Editing a minibinder against a dioxygenase beta subunit

The target is the beta subunit of an aromatic-ring-hydroxylating dioxygenase from Streptomycetaceae, or possibly one domain of it. Its sequence is: MSARPDPVPVEMVFAVTQFLHEESAALDEARYEDWLAVLADDFQYEIPLPVTPESPYAEQYSRSMPLSLESKGSLRFRFERLASDYAWADRPRHFLRHFVSNVRVGPGERPDEWIVRSNVLVARSRTSEPTTLASAGRHDLLRGSARDGFVLASRTVYLDVEVPHASQLIPVY

The site comprises a stretch of beta strand, the loop before it, the helix after it and part of a neighbouring segment. The starting binder has 63 residues: MSKFMKSLKDKIDYEEIKEKIKKYVLKNDFVLQTKKNDEKNVYELRVFDIEDKEVDYLELEVE

In silico complex, binder last:
Amino acid sequence: MSARPDPVPVEMVFAVTQFLHEESAALDEARYEDWLAVLADDFQYEIPLPVTPESPYAEQYSRSMPLSLESKGSLRFRFERLASDYAWADRPRHFLRHFVSNVRVGPGERPDEWIVRSNVLVARSRTSEPTTLASAGRHDLLRGSARDGFVLASRTVYLDVEVPHASQLIPVY
Amino acid sequence: MSKFMKSLKDKIDYEEIKEKIKKYVLKNDFVLQTKKNDEKNVYELRVFDIEDKEVDYLELEVE
């Protein structure tokens, strides 16, 4: 008897994977309006603050305070400000590249919802500084279907390092 | 300290506090940033509006 959830169709896994690649491409190419357009209106973006579990069976993040929490509205304002800075400057000071892998798709609580887990590696390149790498696990809630497309309803980012300096955070992992 | 944050000050259940803060932050398009202060053994919760102005603050004892 398997404890594994019912498998999702291969076309669902492929469609979700394409969605993740395309939204990462929008971020990497500074197409922020395109990225915002894939978000549900009630989108939540959370980076949990890790805590030491009291036992090996306790969920590390079930009792944590959020390190960071944002809405679609706050992210829209942040990217509109960033886009305005680009209008005054020749080019961005640095480039981002998301590498998304290890995508796993399961059903959510509703028929049109999907729980999607992935790993992300983000390379940040800045003028006069070495390229840096950041790794994280992501838990996403998607709404939609392979036929109709998806929106991103939530993203929770499990950073691999303890509380990075604010200068090392990127807007979206 | 806002009226909302005052309502949380004496609560003990971190999950309840987390859910109330989440609703407050998301409803208003605020940004929550939390830092653990190891010297004081507290969580420092700061809430910013969309213009990066701090609009709320709360310390919670680490248990």

At the outset, L32 and T34 in the binder's first strand form backbone hydrogen bonds with target L69 and L67, respectively. The binder's second helix lies over target M65, P66 and L69, and its loops reach target S71, G73, S74, F77 and R81.

Every structure and outcome here is a computed prediction, with nothing measured in an experiment. Each mutant is made from the best design so far, called the incumbent, and compared with it. Edits always refer to binder residues.

Does V25L, in the second helix, improve the predicted fit with the target?

Result: No, predicted binding is far worse, and the starting design remains the incumbent. Binder V25 rests against target L69, whereas the mutant cannot be placed on the target with confidence. Leucine is also hydrophobic but reaches farther, so this spot probably has little room to spare.

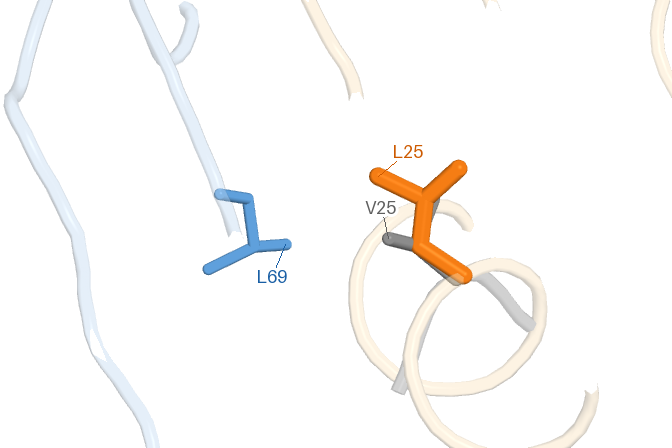
V25L is shown beside target L69, with the old side chain in gray, the new one in orange and the target in blue. Here and below, any dashes link polar atoms that lie close in one sampled model; a bond that most other predictions lack is treated as absent in the text.

Are K18Y, F30Y and L60K together likely to strengthen binding?

Result: No, they are predicted to weaken it and are dropped. In the second helix, binder K18 forms a salt bridge with target E46 and touches P66. Tyrosine lies against target S64 and P66 but has no charge to pair. In the third strand, L60K gives up its contact with target M65, although binder T34 gains one. Loop position 30 only grazes the target with either ring. The lost contacts may explain the decline, but no edit is tested alone.

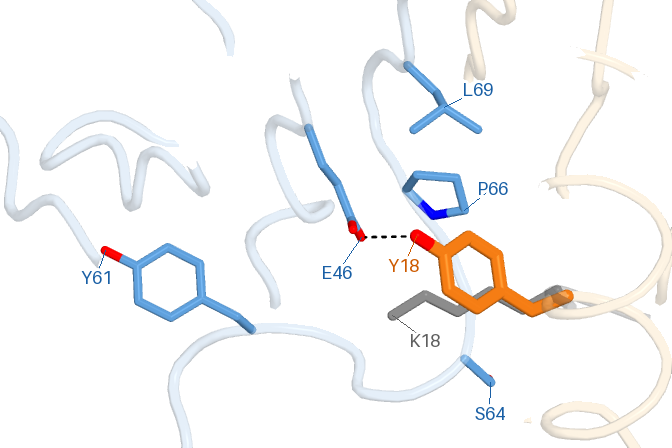
K18Y is shown with target E46, S64, P66 and L69.

Would you expect K22H, Q33F and T34V to make a better or a worse binder?

Result: A far worse binder in the prediction, with no reliable placement, so the incumbent stays. Binder K22 leans on target L69, and binder Q33 skims L67. Binder T34 touches target L49 and L67 and hydrogen bonds to the backbone of P66. Valine has threonine's shape without its hydroxyl, which could cost that bond, though either new ring might also interfere.

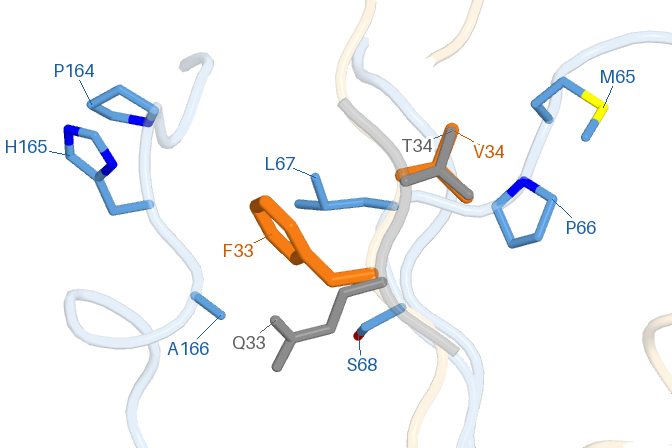
T34V and Q33F are shown near target M65 through S68 and P164 through A166.

Is the pair K18I and K35Q favourable or unfavourable for predicted binding?

Result: Favourable, and this mutant becomes the incumbent. Binder position 18 trades its salt bridge with target E46 and its contact with P66 for packing against S64 and M65. Binder K22 now touches target P66 and hydrogen bonds to the backbone of S64, while binder T34 meets target M65. Position 35, in the first strand, has no lasting contact before or after. A nonpolar isoleucine plausibly seats the helix better on the target loop, but a contribution from K35Q cannot be excluded.

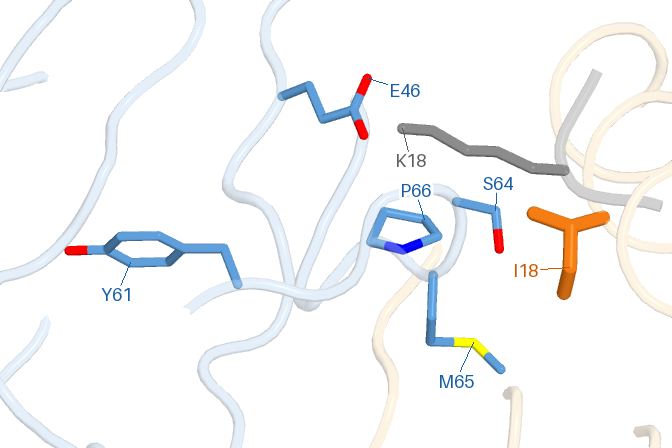
K18I is shown with target E46, S64, M65 and P66.

Do V31S, L45F and I50V improve complementarity at the modelled interface?

Result: No, predicted binding worsens, and the edits are set aside. In the first strand, binder V31 packs against target E70, which the smaller serine hardly reaches. Position 45, in the second strand, meets target M65 as either leucine or phenylalanine. The loop edit I50V keeps target F77 and adds a backbone hydrogen bond to R81. Lost packing at position 31 is one possible cause, and the extra bulk at 45 is another.

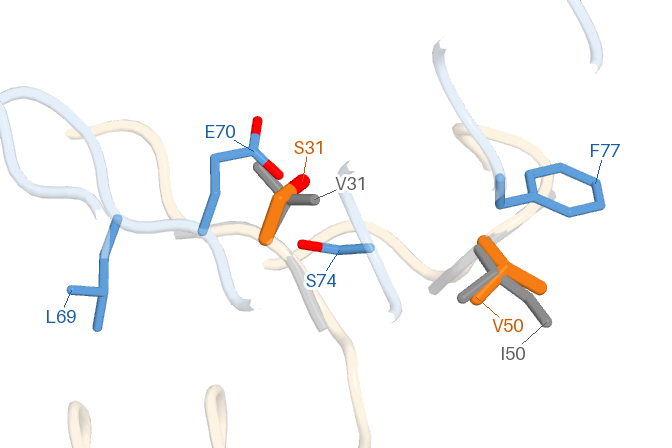
I50V and V31S are shown with target L69, E70, S74 and F77.

Is Y14F, in the second helix, likely to strengthen binding?

Result: No, it is predicted to be about neutral, so Y14 stays. Removing the hydroxyl turns a glancing contact with target M65 into closer packing. An aromatic ring is a reasonable partner for methionine, but here the closer contact brings no evident benefit.

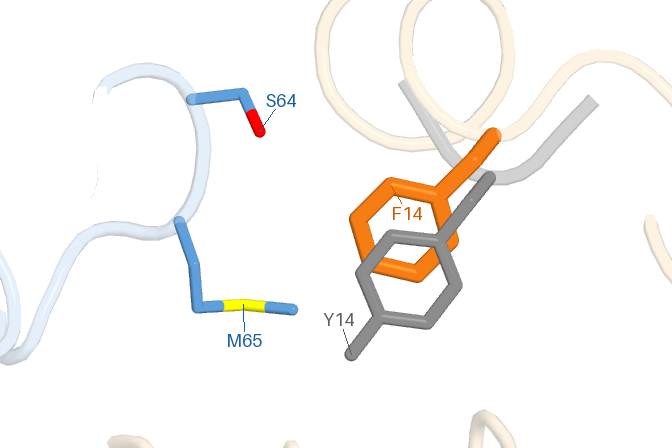
Y14F is shown beside target S64 and M65.

Do D29T and L32F make this a better or a worse binder in the model?

Result: A far worse one, with no dependable predicted arrangement, and neither edit is kept. In the incumbent, loop residue D29 hydrogen bonds to target S71 and touches G73, while binder L32 fits against target P66 and L69. Threonine may fail to reproduce the aspartate's bond, or phenylalanine may crowd the paired strands.

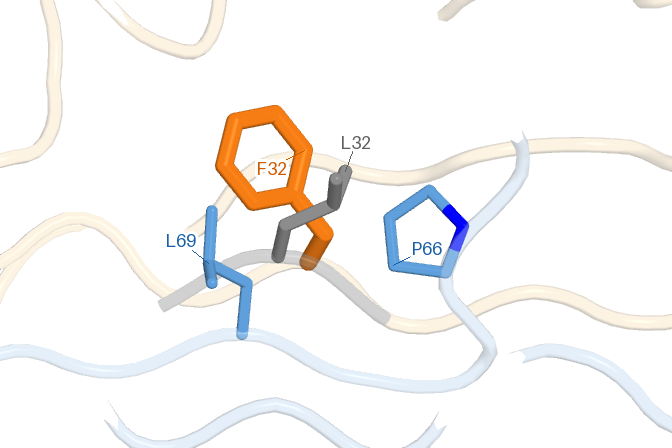
L32F is shown near target P66 and L69, with the mutant laid onto the earlier design's pose.

Are F30L, E51G and L60D favourable or unfavourable for binding?

Result: Neither; the prediction looks neutral, and the incumbent stands. Binder loop positions 30 and 51 only brush the target before and after. Binder D60 sits closer to target M65 than the leucine does, and binder T34 gains target L49, but binder I18 loses M65. These shifts may cancel out, or the edited positions may simply be peripheral.

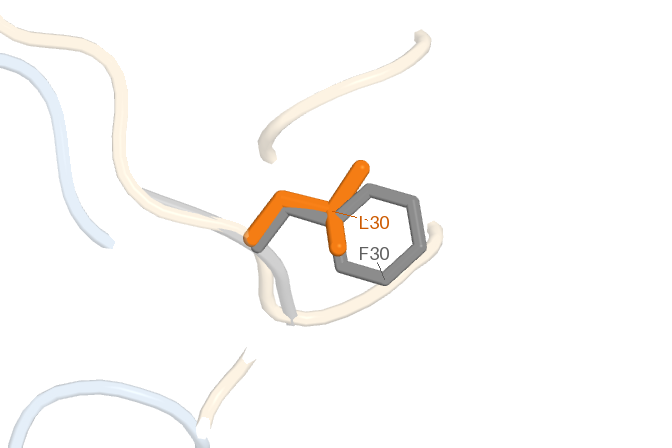
F30L is shown with no target residue close enough to draw.

Do V25I, D29E and Q33D improve the predicted fit?

Result: No, predicted binding is much worse, with no trustworthy placement, and the edits are discarded. V25I enlarges the side chain facing target L69, and D29E lengthens the one bonded to target S71. Q33D adds a charge where the binder skims target L67 and S68. Both V25I and D29E look conservative, yet a single extra carbon could disturb a close fit. The mutant does not reveal which edit is responsible.

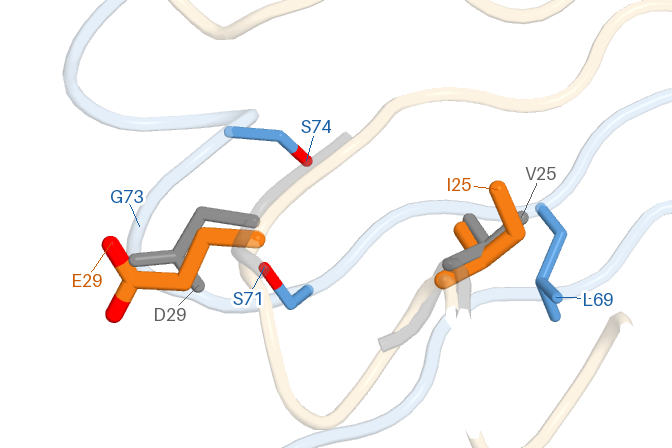
D29E and V25I are shown with target L69, S71, G73 and S74.

Is V31T, in the first strand, likely to strengthen binding?

Result: No, predicted binding is about the same, and V31 stays. Threonine is branched like valine and keeps the packing against target E70. Since serine largely loses that contact, shape seems to matter more here than a fully nonpolar surface.

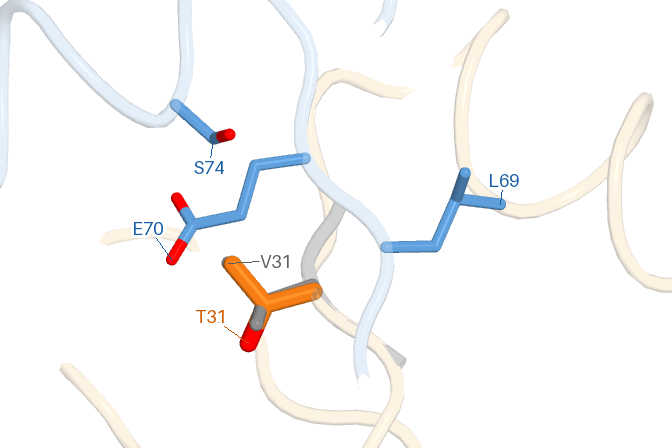
V31T is shown with target L69, E70 and S74.

Would I18A, L32R and L60I give a better or a worse binder?

Result: A far worse one by prediction, so the incumbent is retained. The mutant has no well-defined position on the target. Alanine removes most of the side chain that covers target S64 and M65, and arginine brings a long, charged group to the nonpolar target residues P66 and L69. Either seems a likelier cause than L60I, since binder L60 scarcely meets the target.

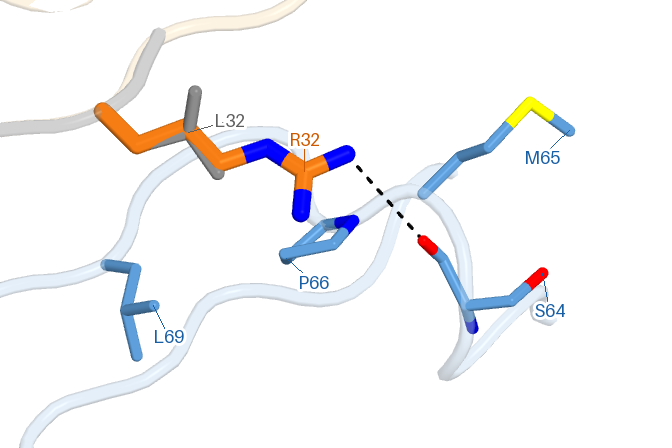
L32R is shown with target S64, M65, P66 and L69.

Is the combination of V31T, Q33I and L45F favourable or unfavourable?

Result: Unfavourable for predicted binding, and it is not carried forward. Binder T31 keeps target E70, binder F45 keeps M65, and binder I33 only grazes L67, S68 and A166. Next door, binder T34 loses its packing against target L67. V31T is neutral alone, which points toward Q33I or L45F. The latter now appears in two poorer mutants, though never by itself.

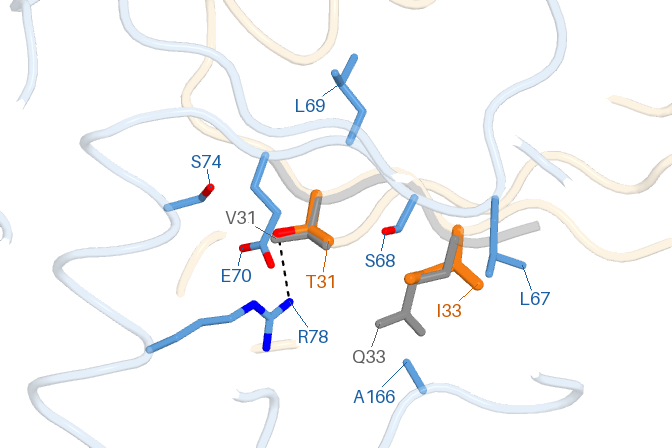
V31T and Q33I are shown with target L67 through E70 and A166.

Do I18H and D52G improve complementarity with the target?

Result: No, computed binding worsens, and the incumbent holds. Binder H18 hydrogen bonds to target E46 and touches S64 and P66, but leaves M65. Binder K22 loses its bond to target S64 and its contact with P66, and binder T34 loses M65. New contacts from binder L26 to target E70 and from binder L60 to M65 evidently do not compensate. Loop position 52 has no stable contact in either model, so the likelier cause is that histidine undoes the arrangement seen with isoleucine.

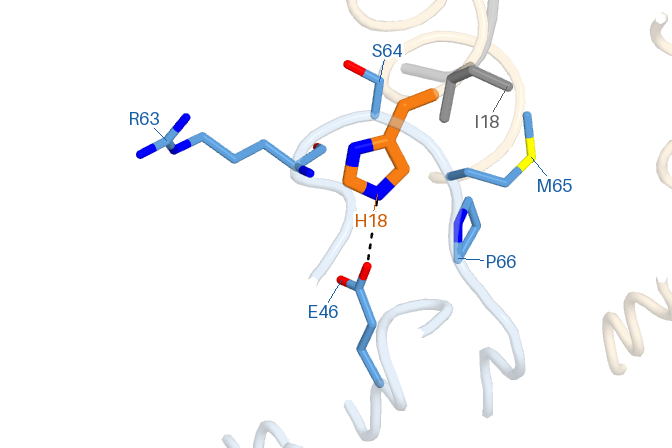
I18H is shown with target E46 and R63 through P66.

Are F30Y, K36P and D38Y likely to strengthen binding?

Result: Yes, predicted binding improves, and all three enter the new incumbent. In the first strand, binder K36 has no lasting contact, whereas proline packs against target L49. Binder Y30 still only skims the target, and loop position 38 stays out of steady contact. Proline's nonpolar ring and restricted backbone offer a plausible explanation, although the gain belongs to the three edits together.

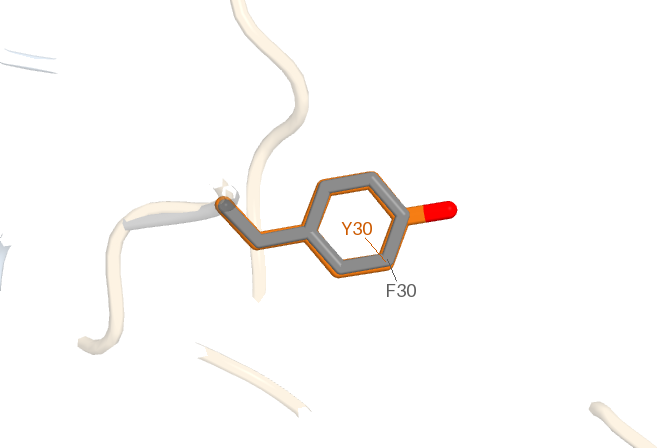
F30Y is shown without target residues, as none lies near enough.

Does L32S alone make a better or a worse binder?

Result: A far worse binder in the model, so L32 stays. Serine preserves the backbone hydrogen bond with target L69 but loses the packing against P66 and L69. Binder T34 also loses its packing on target L67, and binder L45 loses M65, which binder L60 picks up. This single edit suggests that strand pairing needs the support of leucine's hydrophobic side chain.

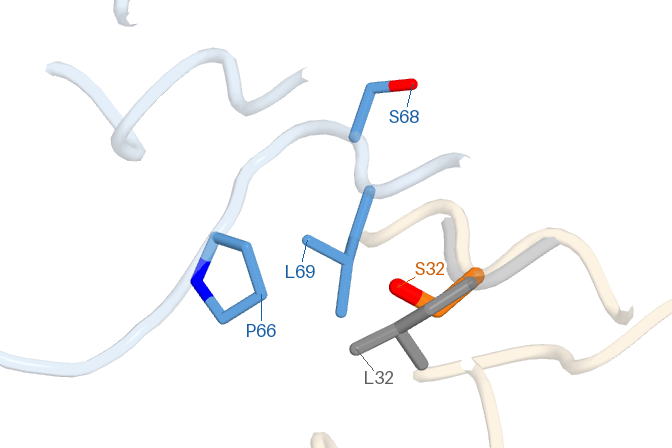
L32S is shown with target P66, S68 and L69.

Is I12Y, in a binder loop, favourable or unfavourable for binding?

Result: Favourable in the prediction, and the mutant becomes the incumbent. Neither isoleucine nor tyrosine makes a persistent contact with the target, so the contacts do not explain the gain.

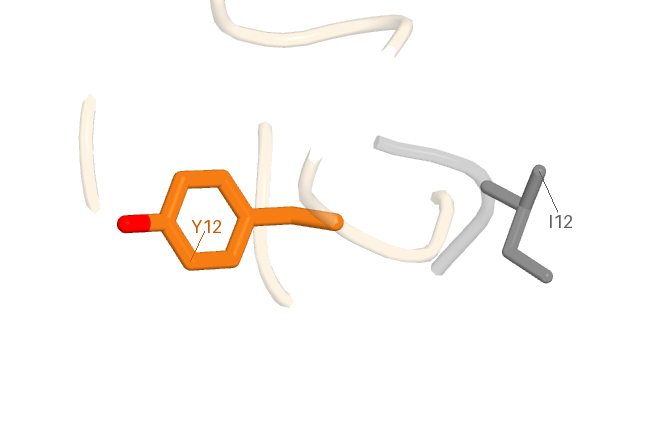
I12Y is shown with the old binder laid onto the new pose and no target residue close enough to draw.

Do Y14N, I18M and L26E, all in the second helix, improve the modelled fit?

Result: No, predicted binding is far worse, and the edits are rejected. Binder L26 packs against target Q44, L69 and S71, while glutamate merely brushes Q44. Binder N14 loses the tyrosine's light contacts, and binder M18 keeps target S64 and M65 and adds P66. Elsewhere, binder D29 loses target G73, and binder E51 gains F77. Replacing leucine with a charge beside target L69 is the most plausible cause, though it is not isolated.

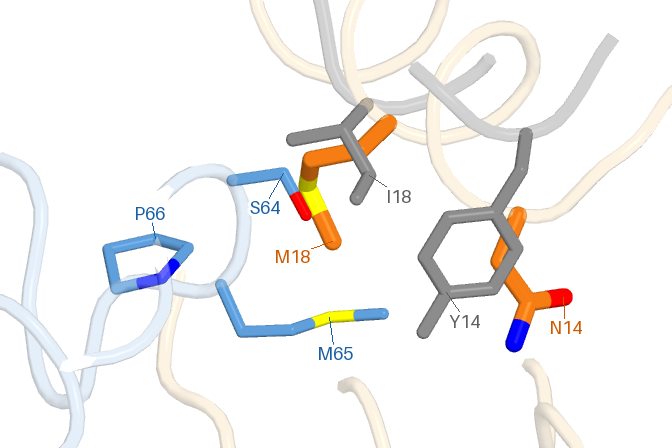
I18M and Y14N are shown with target S64, M65 and P66.

The best design overall carries I12Y, K18I, F30Y, K35Q, K36P and D38Y. It has a confidently modelled interface and is predicted to bind far better than the starting design. Its sequence is: MSKFMKSLKDKYDYEEIIEKIKKYVLKNDYVLQTQPNYEKNVYELRVFDIEDKEVDYLELEVE

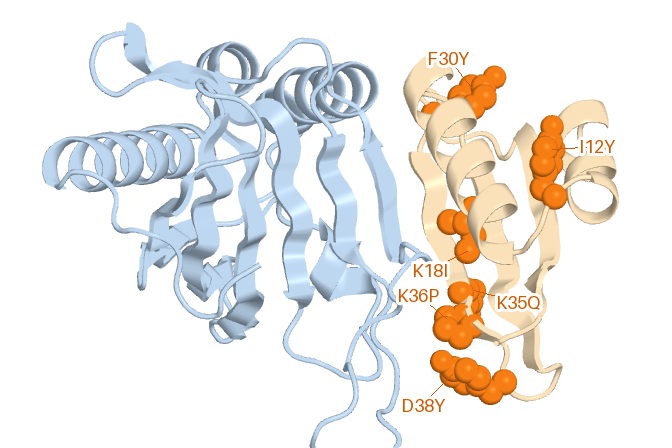
The whole final complex is shown with the target in pale blue, the binder in pale orange and the side chains that differ from the start as orange spheres.

For this target, the predictions favour a binder strand that pairs with target L67 and L69, supported by closely fitted hydrophobic side chains. Leucine at binder position 32 and valine at 25 have the clearest evidence, and together with binder L26 they surround target L69. The favoured polar contacts run from binder T34 to the backbone of target P66, from binder D29 to target S71, and from binder K22 to target E46 and the backbone of S64. These three binder positions are only ever edited in combinations, so their individual weight is uncertain.

Around that centre, the predictions favour isoleucine at binder position 18, with binder Y43 and L45, against target M65. They also favour a design with proline at 36 against target L49, and accept valine or threonine at 31 against target E70. In the final model, binder I50 meets target F77 and binder D52 forms a salt bridge with target R81, while binder positions 30, 51 and 60 appear more tolerant of change. The predictions argue most directly against enlarging binder V25 or making L32 small and polar. More tentatively, they discourage charge at 26 or 32, aromatic rings at 18, 32 or 45, and even similar-looking replacements for D29 and T34.